# Designing a minibinder for a bacterial RpiR family transcriptional regulator

Target sequence: MANTASAEELMQRIAAEYDTLSKQLKVIAGYVEQHRGTLMLQRITDIAQACEVQPSAIVRFAQRFGFAGFSEMQAVFRDAFTPQGAPQPNYRQRIQSLIANRDEQRSAAGVTRDFIAACQHGLHELDAALDEAQLDAAVELLLNADNIYVAGVRRMFPIASYIAYALQHTAKKVHLLSGLGGMFPQQIRSIGEQDVLIAISFQPYGKESRYCARVAAQHKAKQLVITDSQLSPLARGADAVLTVREGSAFAFRSLTSTICLCQALFIALACRLELNIEETKETGGYDD

Starting binder: SSEDEKIFNELRSLLDEIFDLFQEYSDAVDNGDKEKAEEAKKELLEKFKEFLDLAEDNPELIMYGKFYSIYDVIYDAYPRVARDNQ

Computed backbone of the complex, before any changes:
Amino acid sequence: MANTASAEELMQRIAAEYDTLSKQLKVIAGYVEQHRGTLMLQRITDIAQACEVQPSAIVRFAQRFGFAGFSEMQAVFRDAFTPQGAPQPNYRQRIQSLIANRDEQRSAAGVTRDFIAACQHGLHELDAALDEAQLDAAVELLLNADNIYVAGVRRMFPIASYIAYALQHTAKKVHLLSGLGGMFPQQIRSIGEQDVLIAISFQPYGKESRYCARVAAQHKAKQLVITDSQLSPLARGADAVLTVREGSAFAFRSLTSTICLCQALFIALACRLELNIEETKETGGYDD
Amino acid sequence: SSEDEKIFNELRSLLDEIFDLFQEYSDAVDNGDKEKAEEAKKELLEKFKEFLDLAEDNPELIMYGKFYSIYDVIYDAYPRVARDNQ
């Protein structure tokens, strides 16, 4: 049909007609579904190679769904990821928009309840998606490490700071990679093969976290990655990957599920080390 | 604000240029026109860098706006295209 103007409408149509597709077109449909977030900057020849088909099959796939060719279909994914119209709000603008819509559903209590509901959804997703093998692998990496380096930038920095703080209650040597003064290279360069990097990185996957992961790989250190997708660029080099899909409300993503996972990792490690968590909290050292 | 609107419009304009240049690059590679492909590649990489530099100076537009997905795609595409020997 003529109007498949959105990537979501196209994907729904592909799913509905999937069983009628030839074997080759089914392979291409799977590729499109898995890579719809990156298709706008892939060449037809790269897609054909990945699918093990000729470029003409990619053209036939596009034509099957009403496009003149691949470039026209690709434009649908460009439009899905290209912001439209007026400037997008930042934190200040989002808050100002909420203030301007002053109905009862935007009271402080209403905002709080809506955000709580988003956090609860994120926690249910975390629980449903727990990978026990990856969790066990993550704890084993921490248990066996001489030094633990922790990287997280921008909105992930509070979480990185928290898990670094928590891990300092163990006998492990813990290094929070703050990047203070632009010094990520100096902070990570001592990592070695007896060490582990914890990288906490969600879209858009800051270059600082990627840099630290590259240095860790070059130095043969182990990597525990906490991220929003198995397809994240840091996941490919990781020895353990823990995925988290945070809930959101009002265009703000929660940090609650990620902090919960980090707290649980600390507790699991402390249990393996036979530490008394209450005693480790009381040894802060300032007022004794 | 007026400054946020200017930055948004500049990022949006860079995206349009990037998509046009990527199409030129892809077409030149597909047609075997190595000289045109290399010229388009050079311009494309310059626009990738301009977009990434501007976006990284304005993280609010990336982290909490609609740009975050496309920023990630361009961030990964830049080194990939730079290594192309087409």

All structures and effects on binding described here come from computation, and none has been measured.

## Around target Leu41

Q: What happens when the binder's Val73, in helix 4, is changed to Gln?

A: The variant ranks lower than the starting design. Valine rests against target Thr38 and Leu41, whereas the glutamine variant cannot be placed reliably. A longer, polar side chain probably suits this partly greasy spot less well.

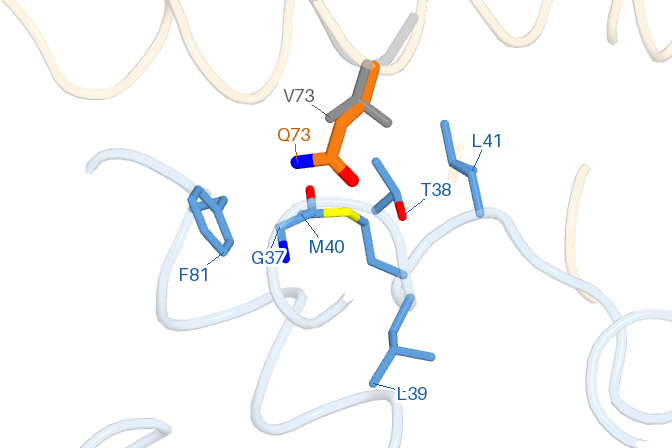
Val73 to Gln, overlaid on the earlier pose near target Thr38 and Leu41, with the old side chain gray, the new one orange and target residues blue. In every panel, a dashed line is a polar contact in that particular model; the description keeps to bonds found in a majority of the models.

Q: How does the binder respond to Phe19 to Leu, in helix 1?

A: The mutation is predicted to be tolerated, without improving on the start. Leucine keeps phenylalanine's contacts with target Met40, Leu41 and Arg78 and adds Phe81, suggesting that an aromatic ring is optional. As the pose shifts, binder Asp20 gains a salt bridge to target Arg78, while binder Gln23 loses its hydrogen bond to target Ser71.

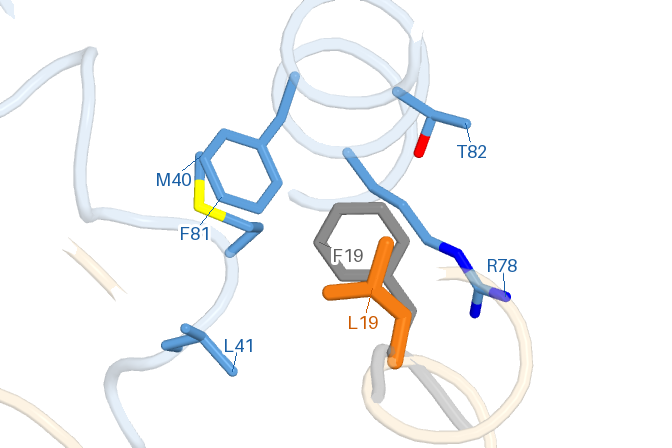
Phe19 to Leu beside target Met40, Leu41, Arg78 and Phe81.

## Across both interface helices

Q: What about Arg12 to Gln and Asp30 to Tyr in helix 1, with Lys66 to Phe in helix 4?

A: This variant is far less likely to bind, by the model. Originally Arg12 lies against target Thr82, Lys66 meets target Pro83, and Asp30 grazes target Ile44 and Thr45. No dependable pose remains. Three charges vanish and two bulky rings arrive, but their effects cannot be separated.

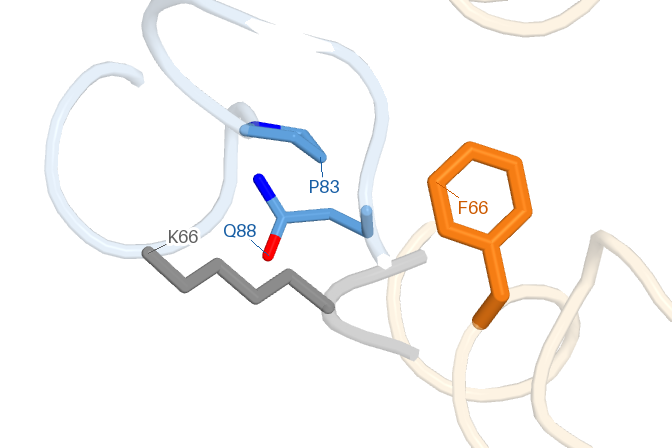
Lys66 to Phe, overlaid on the earlier pose near target Pro83 and Gln88.

Q: How do Phe22 to Tyr, Glu60 to Tyr, Gly65 to Asp and Val73 to Glu fare together?

A: They underperform badly in silico, leaving the pose uncertain. Binder Phe22 had covered target Leu41, Gln42 and Arg43, while Glu60 and Gly65 made little or no contact. Putting a charge at position 73, beside target Leu41, is a plausible culprit given the glutamine result, though it is not tested alone.

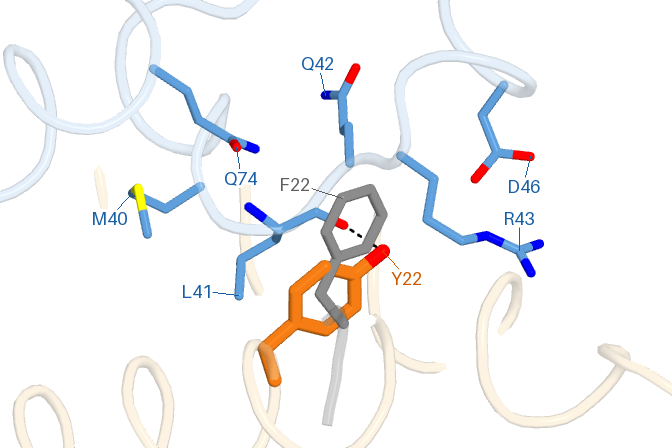
Phe22 to Tyr near target Leu41, Gln42 and Arg43.

## The target loop from Pro83 to Gln88, and the binder's helix 3

Q: What follows from Pro59 to Tyr and Leu61 to Phe in helix 3, plus Tyr75 to Ala in helix 4?

A: The ranking hardly moves. None of the original binder residues touches the target consistently. In a shifted pose the new Phe61 reaches target Pro87, but with no net benefit.

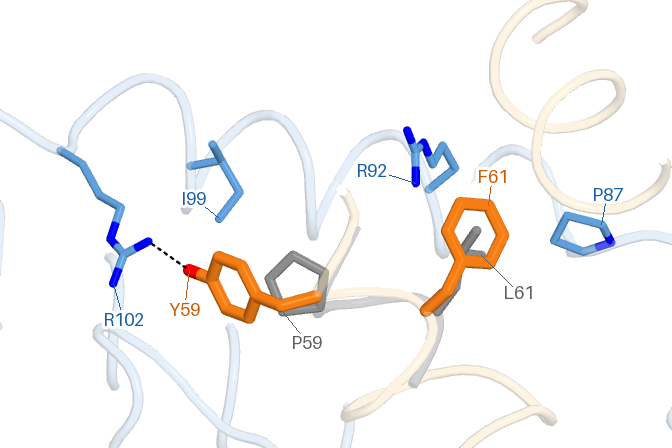
Pro59 to Tyr and Leu61 to Phe near target Pro87, Arg92, Ile99 and Arg102, with the old binder overlaid on the new pose.

Q: What if binder Phe8 and Phe67 both become Tyr, and Tyr68 becomes His?

A: Predicted affinity is about the same. The pose shifts, and position 8 loses its hold on target Pro83, Gly85, Ala86 and Pro87. Tyr67 still meets target Pro83, as aromatic rings often do with proline, and position 68 trades a glancing touch on target Gln203 for contact with Ser229.

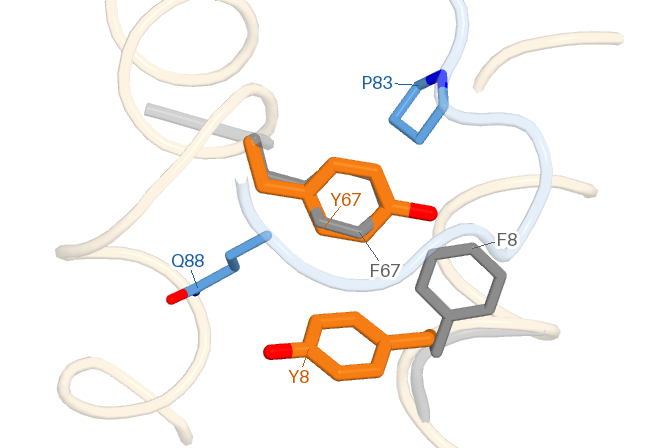
Phe8 to Tyr and Phe67 to Tyr near target Pro83 and Gln88, with the old binder overlaid on the new pose.

Q: And Phe8 to His, combined with Glu56 to Gly, Pro59 to Gln and Asp76 to His?

A: This set is predicted to be tolerated, with no gain. In a shifted pose, binder His8 keeps target Pro87 and hydrogen-bonds to the Gly85 backbone, perhaps offsetting the lost nonpolar contact. Binder Tyr64 picks up target Gln88, while the other mutated positions still make no steady contact.

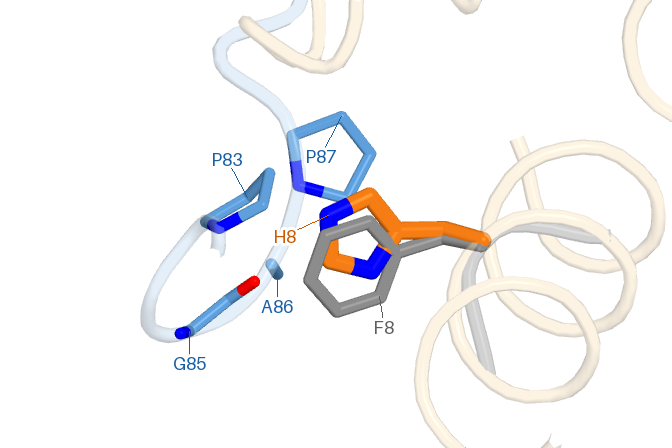
Phe8 to His near target Pro83, Gly85 and Pro87, with the old binder overlaid on the new pose.

Q: What comes of Phe19 to Ala, Lys66 to His, Phe67 to His and Arg80 to Leu?

A: The variant ranks lower, and the model cannot settle on a pose. Alanine is probably too small to cover target Met40 and Leu41, and leucine's side chain cannot replace binder Arg80's hydrogen bond to the Leu41 backbone. Both mutated neighbours of target Pro83 also become histidine, so blame cannot be assigned.

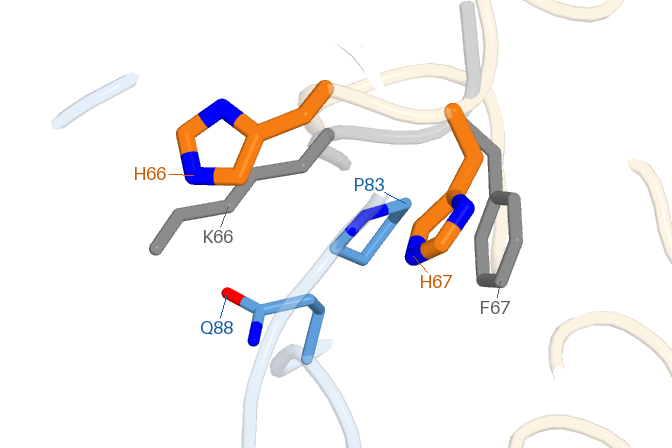
Lys66 to His and Phe67 to His, overlaid on the earlier pose near target Pro83 and Gln88.

Q: Does Met63 to Ile, in helix 3, matter?

A: Predicted affinity is essentially unchanged, although the pose shifts. Methionine only brushes target Arg253 and isoleucine has no steady partner, so this position appears peripheral.

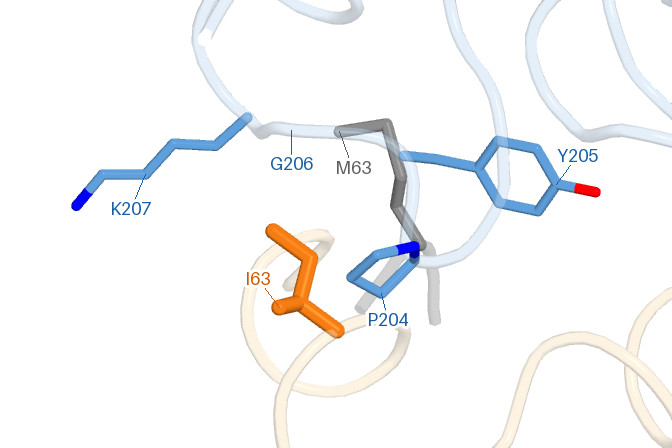
Met63 to Ile near target Pro204 to Lys207, with the old binder overlaid on the new pose.

Q: What is the effect of Phe22 to Met, Glu56 to Ile, Ile62 to Leu and Phe67 to Val?

A: The variant ranks level with the start, but in a different pose. Binder Met22 keeps only target Leu41, and position 67 moves from target Pro83 to Phe81. Binder Ile56 and Leu62 find new partners in target Leu98, Ile99 and Arg102, and Ile95, respectively, which may balance the losses. The starting design remains the best so far.

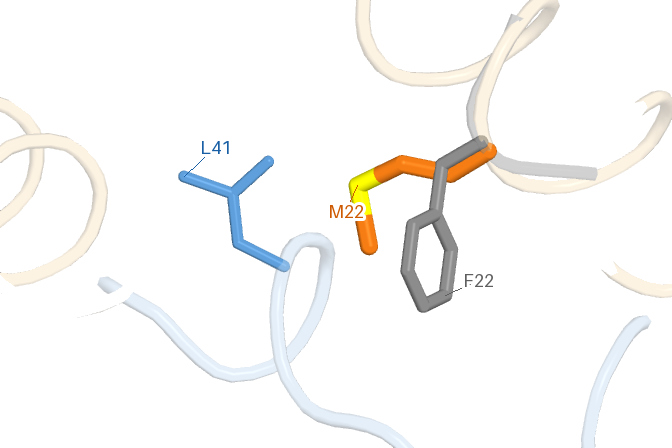
Phe22 to Met beside target Leu41, with the old binder overlaid on the new pose.

## From target Phe81 to Arg43

Q: How do Asp16 to Ile in helix 1, and Phe67 to Tyr and Ser69 to Arg in helix 4, perform?

A: They outperform the start in silico and are carried forward. Binder position 69 leaves target Phe81, its longer arginine hydrogen-bonding to the target Glu246 backbone. Tyr67 stays on target Pro83, and Ile16 lightly meets target Thr82, where aspartate had no steady partner. The shifted pose also brings binder Ile70 onto target Phe81 and Pro83, while binder Val73 slips off target Leu41. No mutation can claim the gain alone.

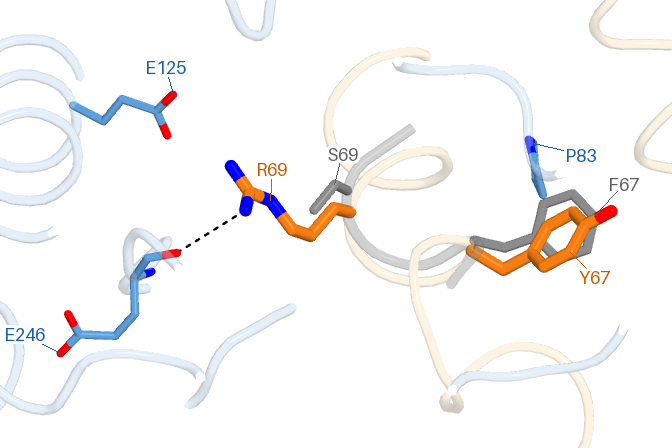
Ser69 to Arg and Phe67 to Tyr near target Pro83, Glu125 and Glu246, with the old binder overlaid on the new pose.

Q: What happens when this design takes Phe8 to Tyr, Phe19 to Lys, Gln23 to Met and Tyr64 to Phe?

A: The combination is predicted to be severely damaging, and no trustworthy pose emerges. Binder Lys19 would put a positive charge among target Met40, Leu41 and Phe81, next to the positive Arg78. Methionine cannot reproduce binder Gln23's hydrogen bonds to target Ser71 and Arg78. These seem likelier causes than the conservative swaps at positions 8 and 64, which had touched target Pro87 and Gln203, though nothing isolates them.

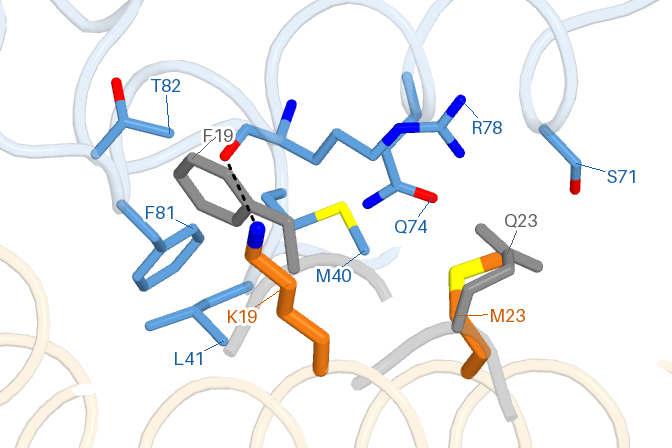
Phe19 to Lys and Gln23 to Met near target Met40, Leu41, Ser71, Arg78 and Phe81.

Q: What does Val29 to Ala, in helix 1, do?

A: Predicted affinity is higher, making this the best design so far. Both side chains merely skim target Arg43, but neighbouring binder Asp30 now forms a salt bridge with it. The smaller alanine may give the charged pair room to meet.

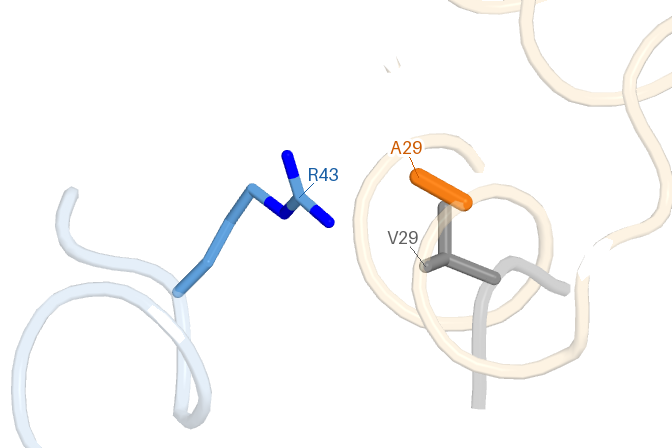
Val29 to Ala beside target Arg43.

Q: How does that design fare with Phe19 to Leu, Gly65 to Thr, Lys66 to Glu and Ile70 to Asn?

A: It is more likely to bind, by the model, and the mutations are kept. Binder Asn70 stays against target Phe81 and adds a hydrogen bond to its backbone, which isoleucine's side chain cannot make, while giving up Pro83. Leu19 preserves phenylalanine's contacts, and binder Asp20 again pairs with target Arg78. Thr65 grazes target Gln88 and Asn90, and position 66 loses its hydrogen bond to the target Ala80 backbone. Leu19 alone was neutral in the starting design, so the gain may depend on its companions.

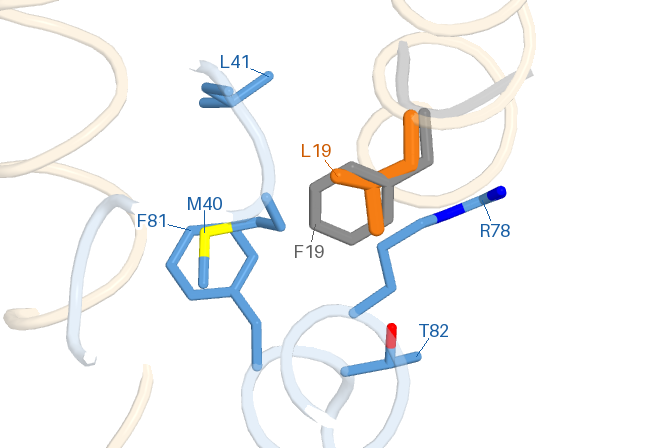
Phe19 to Leu beside target Met40, Leu41, Arg78 and Phe81, with the old binder overlaid on the new pose.

## The whole interface

This variant is the best overall, ranking far above the start with a confidently predicted interface. It carries Asp16 to Ile, Phe19 to Leu, Val29 to Ala, Gly65 to Thr, Lys66 to Glu, Phe67 to Tyr, Ser69 to Arg and Ile70 to Asn.

Final binder: SSEDEKIFNELRSLLIEILDLFQEYSDAADNGDKEKAEEAKKELLEKFKEFLDLAEDNPELIMYTEYYRNYDVIYDAYPRVARDNQ

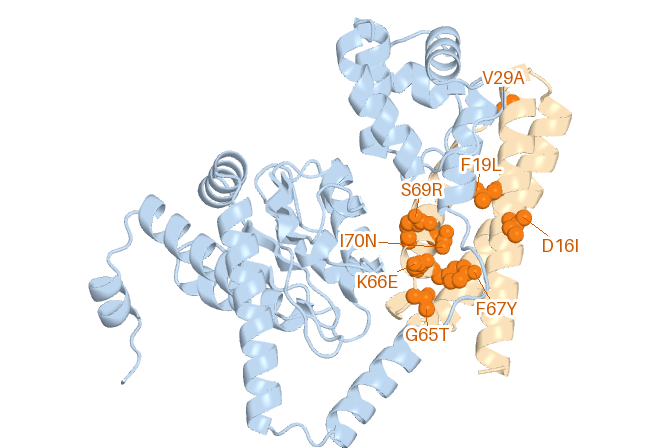
The final complex, with the target pale blue, the binder pale orange and side chains that differ from the start as orange spheres.

The predictions favor a nonpolar core over target Met40, Leu41 and Phe81, supplied by binder Leu15, Leu or Phe at 19, Phe22 and Val73. Binder aromatic rings at 8 and 67 meet target Pro87 and Pro83, though both positions accept some variation, and tyrosines at 64, 68 and 75 reach target Asn90, Gln203 and Arg210.

Around this core, the predictions favor acids facing target arginines: binder Asp20 for Arg78, and Asp30 and Asp84 for Arg43, helped by a small residue at 29. Binder Asn70 and Arg80 donate hydrogen bonds to the target backbone at Phe81 and Leu41.

Glutamine at binder position 73 is best avoided. Judging less surely from combined mutations, so are a charge at 19 or 73 and shrinking 19 to alanine.